Target, a 4-fold beta flower domain-containing protein (possibly one domain of it): MSFTFYSKIGSPIAYTEDACHIFLFTGKPVAYIDEDSIYNYNGKHLGFFEDGWIEDHDGFYLFFTKTATGGPDRAIQDIGPVKSEKSKIPDKNTKEPKPKKTENKETWSDLKWQQFFV

Starting nanobody, numbered sequentially rather than by an antibody scheme: QVQLVESGGGLVQAGGSLRLSCAASGIIFSGYSLAWYRQDPGKQRALVARITSLGMTYYDDSVKGRFTISRDNAKNTVHLQMNSLKPEDTAVYYCNAELRPFNLDYWGQGTQVTVSS

Backbone model:
């Protein structure tokens, strides 16, 4: 089962096929989902994932999925590029402690996806 | 099409044991929070036990020490081992799979457990 993560303007940025590992359409693995949290493979906590929305540490939304509910108006989802061959998934380093979740602001983040997927 | 199918229910004498099983098709349980709920006639479904994707477990106080939830991601199943059963455990038991970040929530059809005195 595949889910695409769309930016504010409806651009397909990343996807997951196992509800765990997140890939760019270039095939690069950039993050993984652990319950309500998103980590990179170095163990850095990147943000939260709830109700179909990925949010930054300040409670602002970066991405939505087709199953998102609530939140600000969502742009029409653009057709994504063909998925390139996946690169090898790295081993996961020890996760940093999960930060305290900030109150959700119910509006869009100013971060670009490149600033989120570090 | 997603389908959760429970099995292992039935009639058992008080003090006995049952093992409920739930198998999924159309989804892979890995990543899901899995749970067993019970429903008494005319009441809302109530949580009995939950196991997270990382294997952390939570139990209703009335079943602690008697029931054990477990998951087998390789076989795509979740189980509820029910020991020291009491007549008050009689209910319809439902398997639940939730992938909350994605707003996915699936339910089985339920299996009857009846505990006679």
């Amino acid at each position: 089962m595949s889910f695409t993560f769309y930016s504010k303007i409806g651009s397909p940025i990343a996807y997951t096929e196992d509800a765990c590992h997140i890939f760019l359409f270039t095939g690069k693995p950039v993050a993984y989902i652990d319950e309500d949290s998103i980590y990179n493979y170095n163990g850095k906590h990147l943000g939260f994932f709830e109700d179909g929305w990925i949010e930054d540490h300040d409670g602002f939304y970066l991405f939505f999925t087709k199953t998102a509910t609530g939140g600000p108006d969502r742009a029409i989802q653009d057709i994504g590029p063909v998925k390139s061959e996946k690169s090898k998934i790295p081993d996961k380093n020890t996760k940093e402690p999960k930060p305290k979740k900030t109150e959700n602001k119910e509006t869009w983040s100013d971060l670009k996806w490149q600033q989120f997927f570090v | 099409q997603v389908q959760l199918v429970e099995s292992g229910g039935g009639l058992v004498q008080a003090g006995g044991s049952l093992r409920l099983s739930c198998a999924a098709s159309g989804i892979i349980f890995s990543g899901y929070s899995l749970a067993w709920y019970r429903q008494d006639p005319g009441k809302q479904r109530a949580l009995v036990a939950r196991i997270t994707s990382l294997g952390m477990t939570y139990y209703d106080d009335s079943v602690k020490g008697r029931f054990t939830i477990s998951r087998d991601n390789a076989k795509n199943t979740v189980h509820l081992q029910m020991n020291s059963l009491k007549p008050e455990d009689t209910a319809v038991y439902y398997c639940n799979a939730e992938l909350r970040p994605f707003n996915l929530d699936y339910w089985g059809q339920g299996t009857q457990v009846t505990v006679s005195s």

All structures here, and every gain, loss or lack of change in binding, are computed rather than measured.

## Step 1: Ile28 and Asp105

With proline in place of Ile28 in CDR1 and asparagine in place of Asp105 in CDR3, the nanobody is predicted to bind more tightly. The starting design has no reliable placement on the target, and neither new residue makes a consistent contact, so contacts cannot explain the gain. This variant becomes the parent sequence, on which the next step builds.

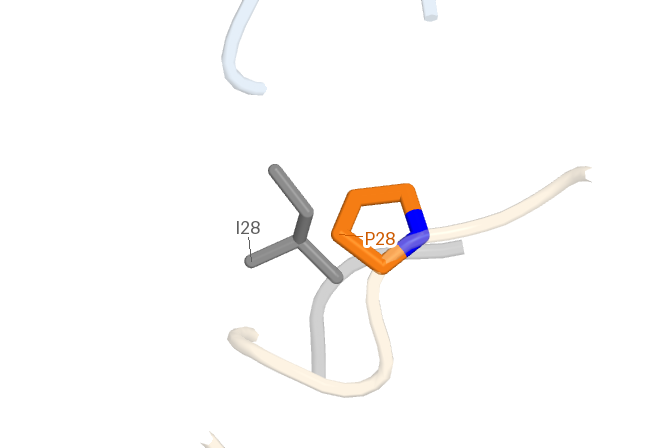
Proline in place of Ile28, with no target residue near enough to draw; close-ups show old side chains in gray, new ones in orange and target residues in blue. Dashes in these pictures mark polar contacts in a single prediction; the text follows the consensus of the predictions, so the two can differ.

## Step 2: Arg100 and Phe102

Alanine in place of Arg100 and methionine in place of Phe102, both in CDR3, send computed binding sharply down. In the parent sequence, Arg100 only grazes the target's Glu50 and Asp51, while Phe102 nestles against its Phe3, Thr16, Ala19, Ile33 and Phe49. The variant cannot be placed with confidence and is dropped. Losing the ring from that largely nonpolar patch is a plausible cause, though the substitutions are not separated.

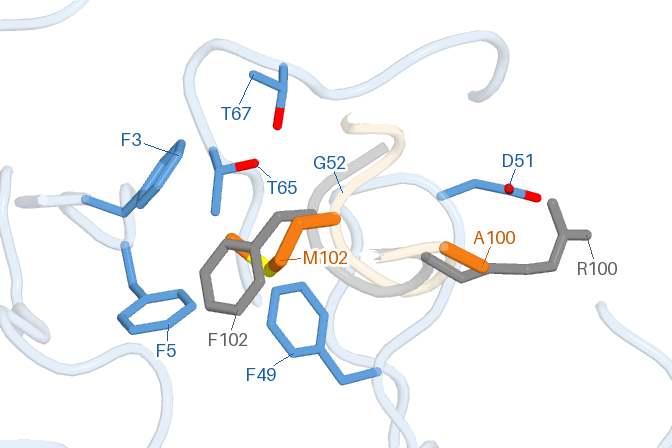
Substitutions at 100 and 102, overlaid on the earlier pose, near target Phe3, Phe49 and Asp51.

## Step 3: Gly31 and Leu54

Methionine in place of Gly31 in CDR1, with serine in place of Leu54 in CDR2, gives a better predicted binder. Glycine makes no lasting contact, whereas methionine reaches the target's Ala19 and Cys20, probably adding nonpolar packing. Serine, like leucine, only brushes the target's Glu35, though a polar group may suit that acidic neighbor better. Both are kept.

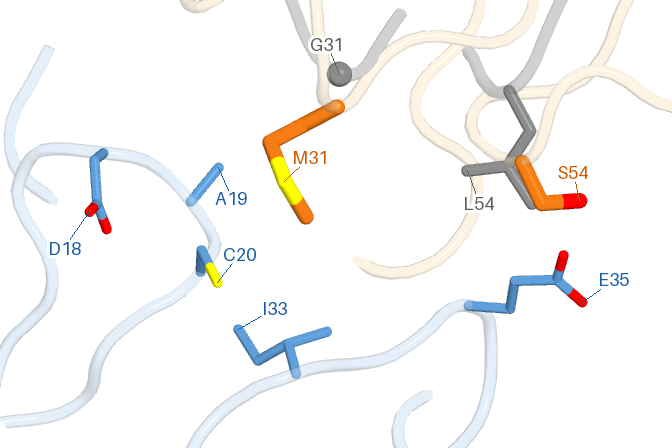
Met31 and Ser54 with target Ala19, Cys20 and Glu35.

## Step 4: Leu99, Arg100 and Asn103

CDR3 takes asparagine in place of Leu99, lysine in place of Arg100 and arginine in place of Asn103, and predicted binding is improved. Position 99 stays marginal, and position 100 gives up a salt bridge that has formed with the target's Glu50. Arg103 loses asparagine's hydrogen bond to the target's Asp51 backbone but keeps those to Thr67 and Thr69, and its longer side chain lies against all three. The binder's Ser53 and Ser54 also gain hydrogen bonds to the target's Glu35. These additions may outweigh the losses, and all three substitutions are carried forward.

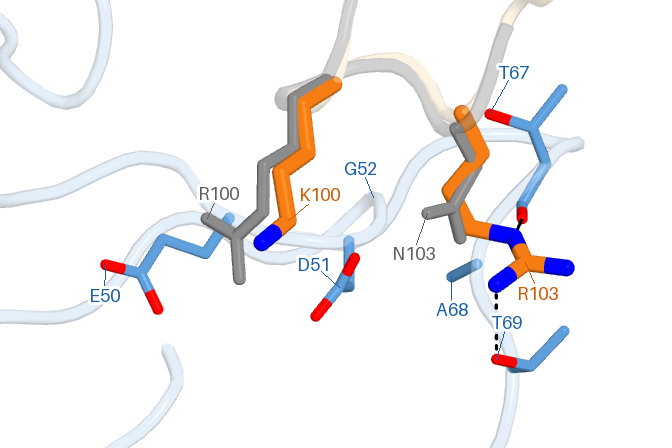
Arg103 and Lys100 with target Glu50, Asp51, Thr67 and Thr69.

## Step 5: Gly26, Arg103 and Tyr106

Serine in place of Gly26 in CDR1, serine in place of Arg103 and histidine in place of Tyr106 in CDR3 make a poorer predicted binder. Positions 26 and 106 have only glancing contact with the target's Met1 beforehand. Ser103 still meets the target's Asp51 but loses both threonines, suggesting it is too short to span these loops. The parent sequence stays.

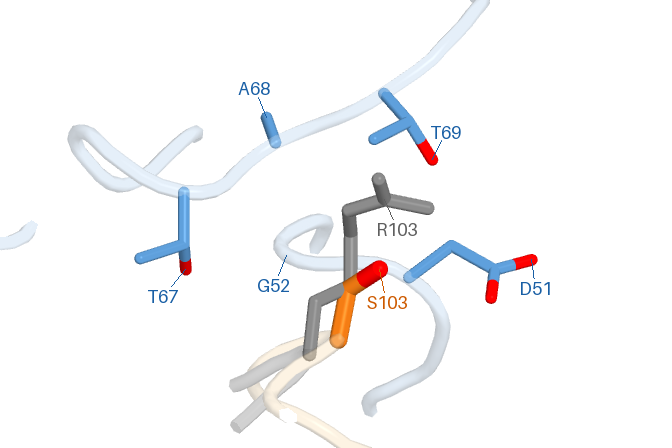
Serine in place of Arg103, with target Asp51, Thr67 and Thr69.

## Step 6: Ser54, Lys100 and Arg103

Given glycine in place of Ser54, leucine in place of Lys100 and lysine in place of Arg103, the nanobody is predicted to bind much more weakly. Lys103 forms a salt bridge with the target's Asp51, yet loses Thr67 and the hydrogen bond to Thr69. Gly54 keeps only a backbone bond to the target's Glu35, and position 100 remains peripheral. Positive charge at 103 appears insufficient to offset these losses, and the variant is discarded.

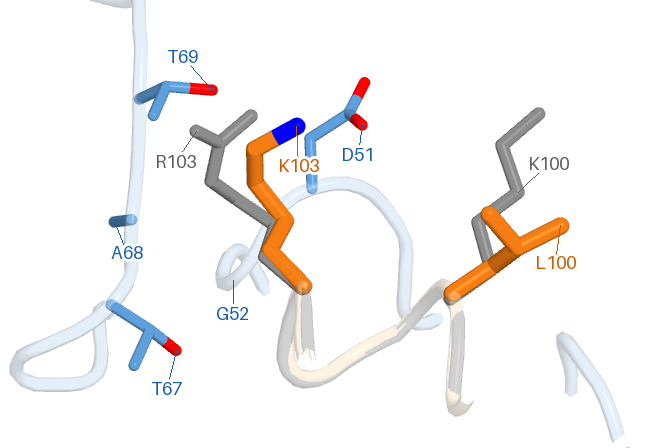
Lys103 and Leu100 with target Asp51, Thr67 and Thr69.

## Step 7: Leu34

Methionine in place of Leu34 in CDR1 leaves predicted binding essentially unchanged. Neither side chain engages the target consistently, so exchanging one nonpolar residue for another probably matters little. Leucine is retained.

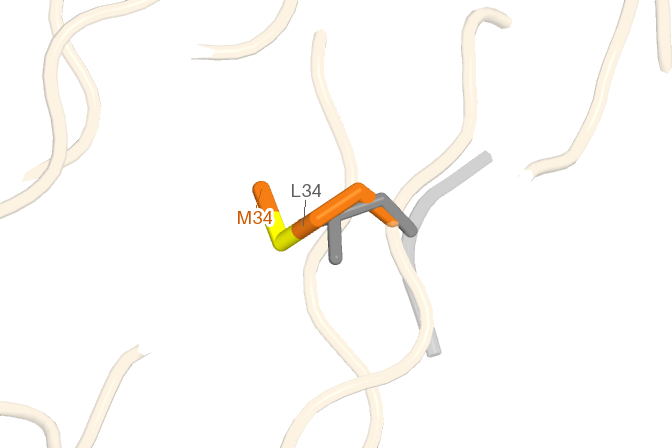
Methionine in place of Leu34, with no target residue in drawing range.

## Step 8: Gly26 and Pro101

Computed binding goes down steeply with alanine in place of Gly26 and glutamine in place of Pro101 in CDR3. Position 26 remains at the fringe. Glutamine preserves proline's packing on the target's Phe49 and its backbone hydrogen bonds with Asp51 and Gly52, and also reaches Glu35. However, the binder's Ser53 and Ser54 lose hydrogen bonds to that glutamate. Proline's compact, rigid ring may help seat the loop, and neither substitution is kept.

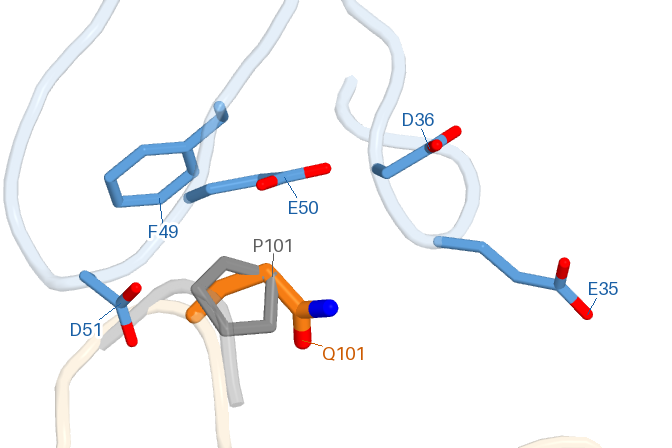
Glutamine in place of Pro101, with target Glu35, Phe49 and Asp51.

## Step 9: Tyr32

With phenylalanine in place of Tyr32 in CDR1, computed binding goes up. Tyrosine just skims the target's Met1, and phenylalanine has no consistent contact, but the binder's Pro28 and Leu104 now rest against Met1. Removing the hydroxyl may therefore help indirectly, by letting nearby residues settle. Phe32 joins the parent sequence.

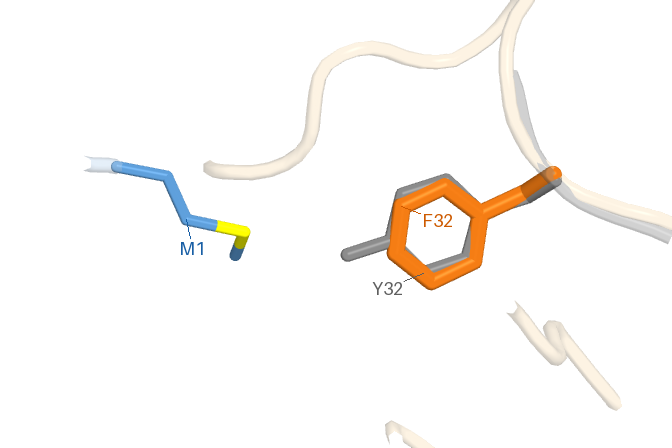
Phenylalanine in place of Tyr32, with target Met1.

## Step 10: Ser54 and Arg103

Predicted binding is reduced by alanine in place of Ser54 together with threonine in place of Arg103. Without a hydroxyl, Ala54 loses the hydrogen bond to the target's Glu35. Thr103 keeps contact with the target's Asp51 and a bond to the Thr67 backbone, but no longer packs against either target threonine. Either loss could be responsible, and both substitutions are set aside.

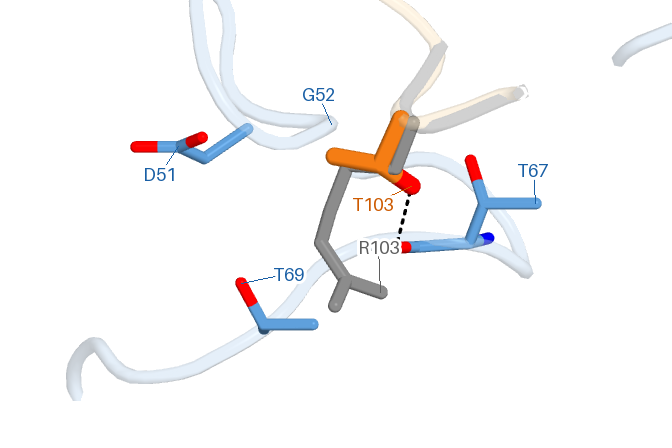
Threonine in place of Arg103, with target Asp51, Thr67 and Thr69.

## Step 11: Phe102

Isoleucine in place of Phe102 yields a far poorer predicted binder. By now the ring lies against the target's Phe3, Phe5, Thr16, Ala19, Ile33, Phe49 and Thr65, while its backbone bonds to Thr67. With isoleucine, no dependable pose emerges. This single substitution suggests that the site needs a particular shape as well as nonpolar character, so phenylalanine stays.

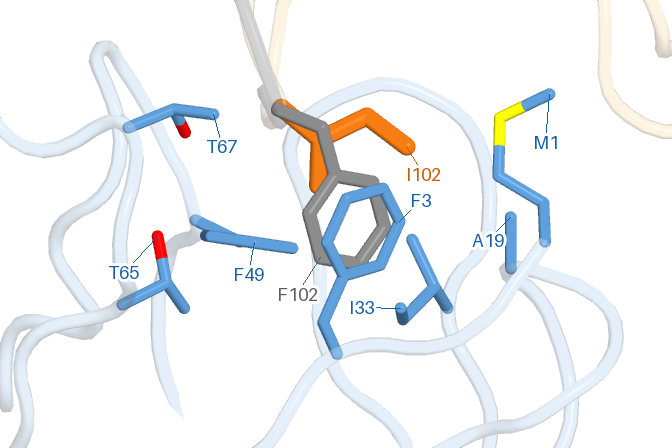
Isoleucine in place of Phe102, with target Phe3, Ile33 and Phe49.

## Step 12: Pro28, Met31 and Ser54

A variant with threonine in place of Pro28, arginine in place of Met31 and tyrosine in place of Ser54 is predicted to bind far more weakly. Thr28 loses the packing that proline has acquired on the target's Met1 and Asp18. Arg31 keeps the target's Ala19 and Cys20 but misses Ile33, which methionine now reaches. Tyr54 leans on the target's Glu35 without hydrogen bonding. The losses may add up, and none of the three is adopted.

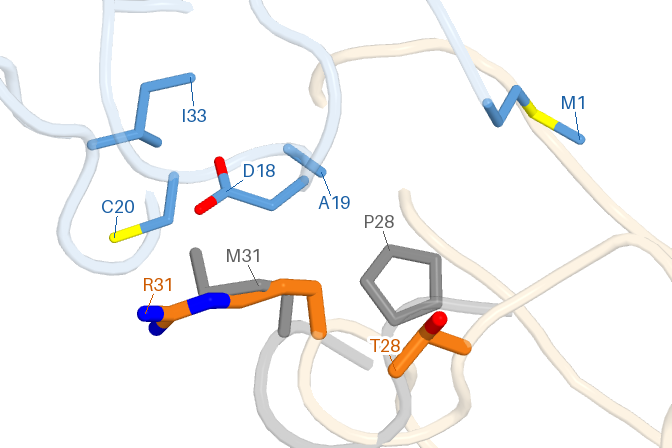
Arg31 and Thr28 with target Met1, Asp18, Ala19, Cys20 and Ile33.

## Step 13: Ile27 and Phe102

Valine in place of Ile27 in CDR1 and methionine in place of Phe102 lower computed binding greatly. Val27 gains contact with the target's Met1, but Met102 loses its Phe5, Thr16, Ile33 and Thr65, and CDR1 and CDR2 shed contacts too. A slender, flexible chain probably fills the site less well than a flat ring. The parent sequence is retained.

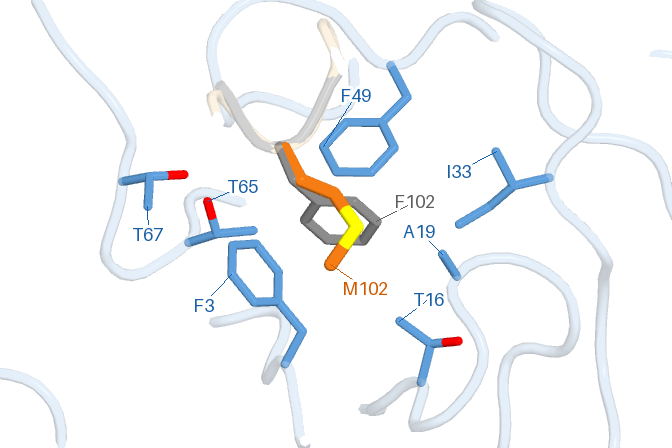
Methionine in place of Phe102, with target Phe3, Ala19, Ile33 and Phe49.

## Step 14: Ser53

With alanine in place of Ser53 in CDR2, predicted binding is about the same. Serine now makes only light contact with the target's Glu35, as does alanine, so this hydroxyl seems dispensable. The substitution is not carried forward.

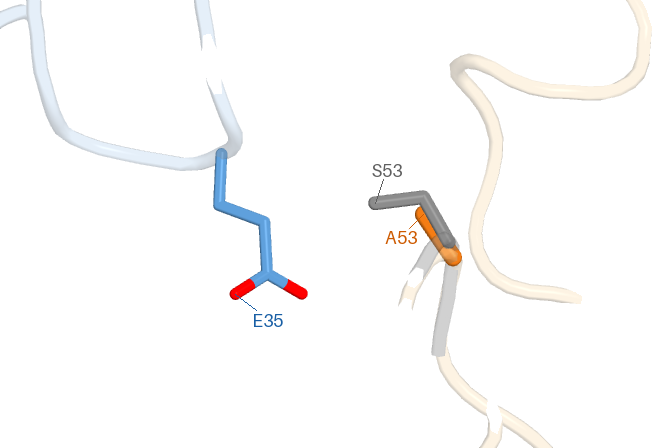
Alanine in place of Ser53, with target Glu35.

## Step 15: Pro101 and Tyr106

Leucine in place of Pro101 and methionine in place of Tyr106 leave predicted binding greatly reduced. In the parent sequence, proline sits on the target's Phe49 and tyrosine now rests on its Met1. The variant has no trustworthy pose and is dropped. A looser CDR3 could be the reason, although the loss of tyrosine may contribute.

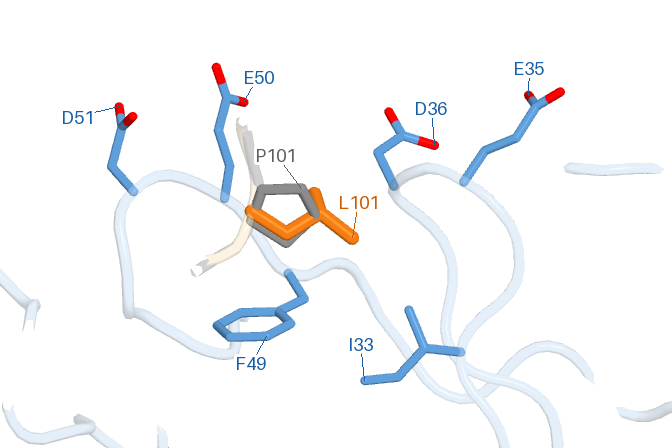
Leucine in place of Pro101, with target Ile33, Phe49 and Asp51.

## Step 16: Ser53

Methionine in place of Ser53 makes a poorer predicted binder. It brushes the target's Ala19 instead of Glu35, and CDR1 contacts shift: Pro28 leaves the target's Met1 and Asp18, while Met31 takes them up and leaves Cys20. Since alanine is tolerated, added bulk seems the likelier problem. Serine remains.

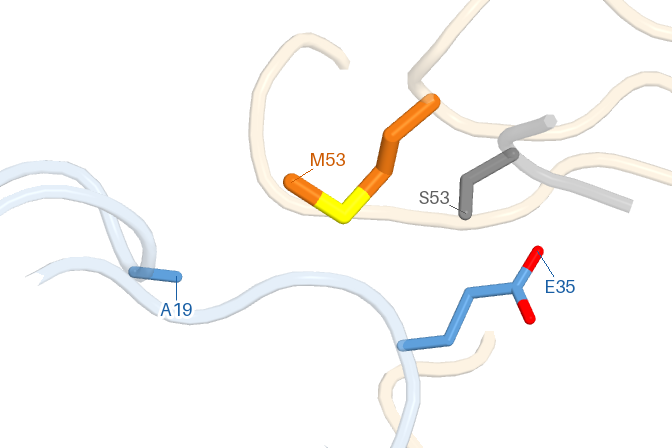
Methionine in place of Ser53, with target Ala19 and Glu35.

## Step 17: Pro101 and Arg103

With isoleucine in place of Pro101 and leucine in place of Arg103, computed binding goes down a long way. The pose becomes uncertain, leaving no assurance of the backbone pairing with the target's Asp51 and Gly52 or the contacts with its threonines. Losing both a rigid residue and a long hydrogen-bond donor may unseat CDR3. Neither substitution is kept.

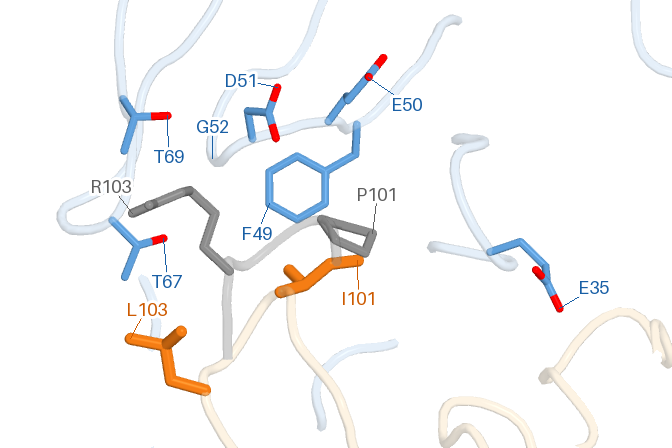
Ile101 and Leu103 with target Phe49, Asp51, Thr67 and Thr69.

## Step 18: Phe102

Given tryptophan in place of Phe102, the nanobody is predicted to bind much more weakly. Tryptophan touches the same target residues and keeps the backbone bond to Thr67, so the contacts do not explain the drop. Its larger ring may simply fit less comfortably. Phenylalanine is kept.

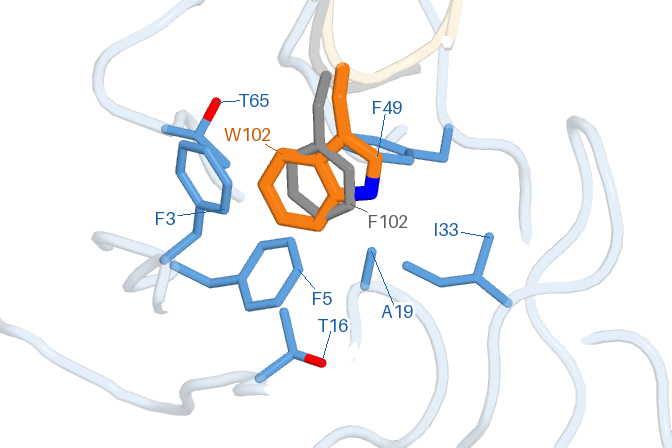
Tryptophan in place of Phe102, with target Phe3, Phe5, Ile33 and Phe49.

## What the predictions favor

The best design comes from step 9 and carries Pro28, Met31, Phe32, Ser54, Asn99, Lys100, Arg103 and Asn105. It is a far better predicted binder than the starting nanobody, with a confidently modelled interface.

Final sequence: QVQLVESGGGLVQAGGSLRLSCAASGIPFSMFSLAWYRQDPGKQRALVARITSSGMTYYDDSVKGRFTISRDNAKNTVHLQMNSLKPEDTAVYYCNAENKPFRLNYWGQGTQVTVSS

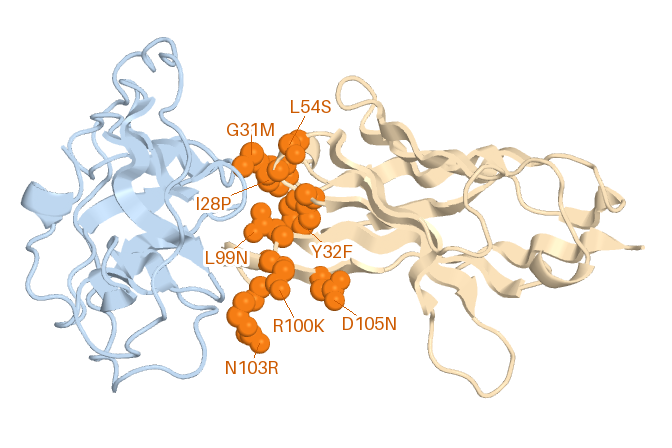
The final complex, with the target in pale blue, the nanobody in pale orange and substituted side chains as orange spheres.

The predictions favor a CDR3 anchored by phenylalanine at 102, fitted against the target's Phe3, Phe5, Ile33, Phe49 and their neighbors. Beside it, they favor proline at 101, its backbone paired with the target's Asp51 and Gly52, and arginine at 103, long and polar enough to span the target's Asp51, Thr67 and Thr69. Support for these two comes from steps with several substitutions.

Around this core, the favored design puts nonpolar Met31 against the target's Ala19, Cys20 and Ile33, and a small hydrogen-bond donor, Ser54, beside its Glu35. The binder's Pro28, Leu104 and Tyr106 cover the target's Met1, apparently helped by phenylalanine at 32. The predictions argue against aliphatic or larger aromatic residues at 102, replacing Pro101, shortening the side chain at 103 or relying on its charge alone, and adding bulk at 53.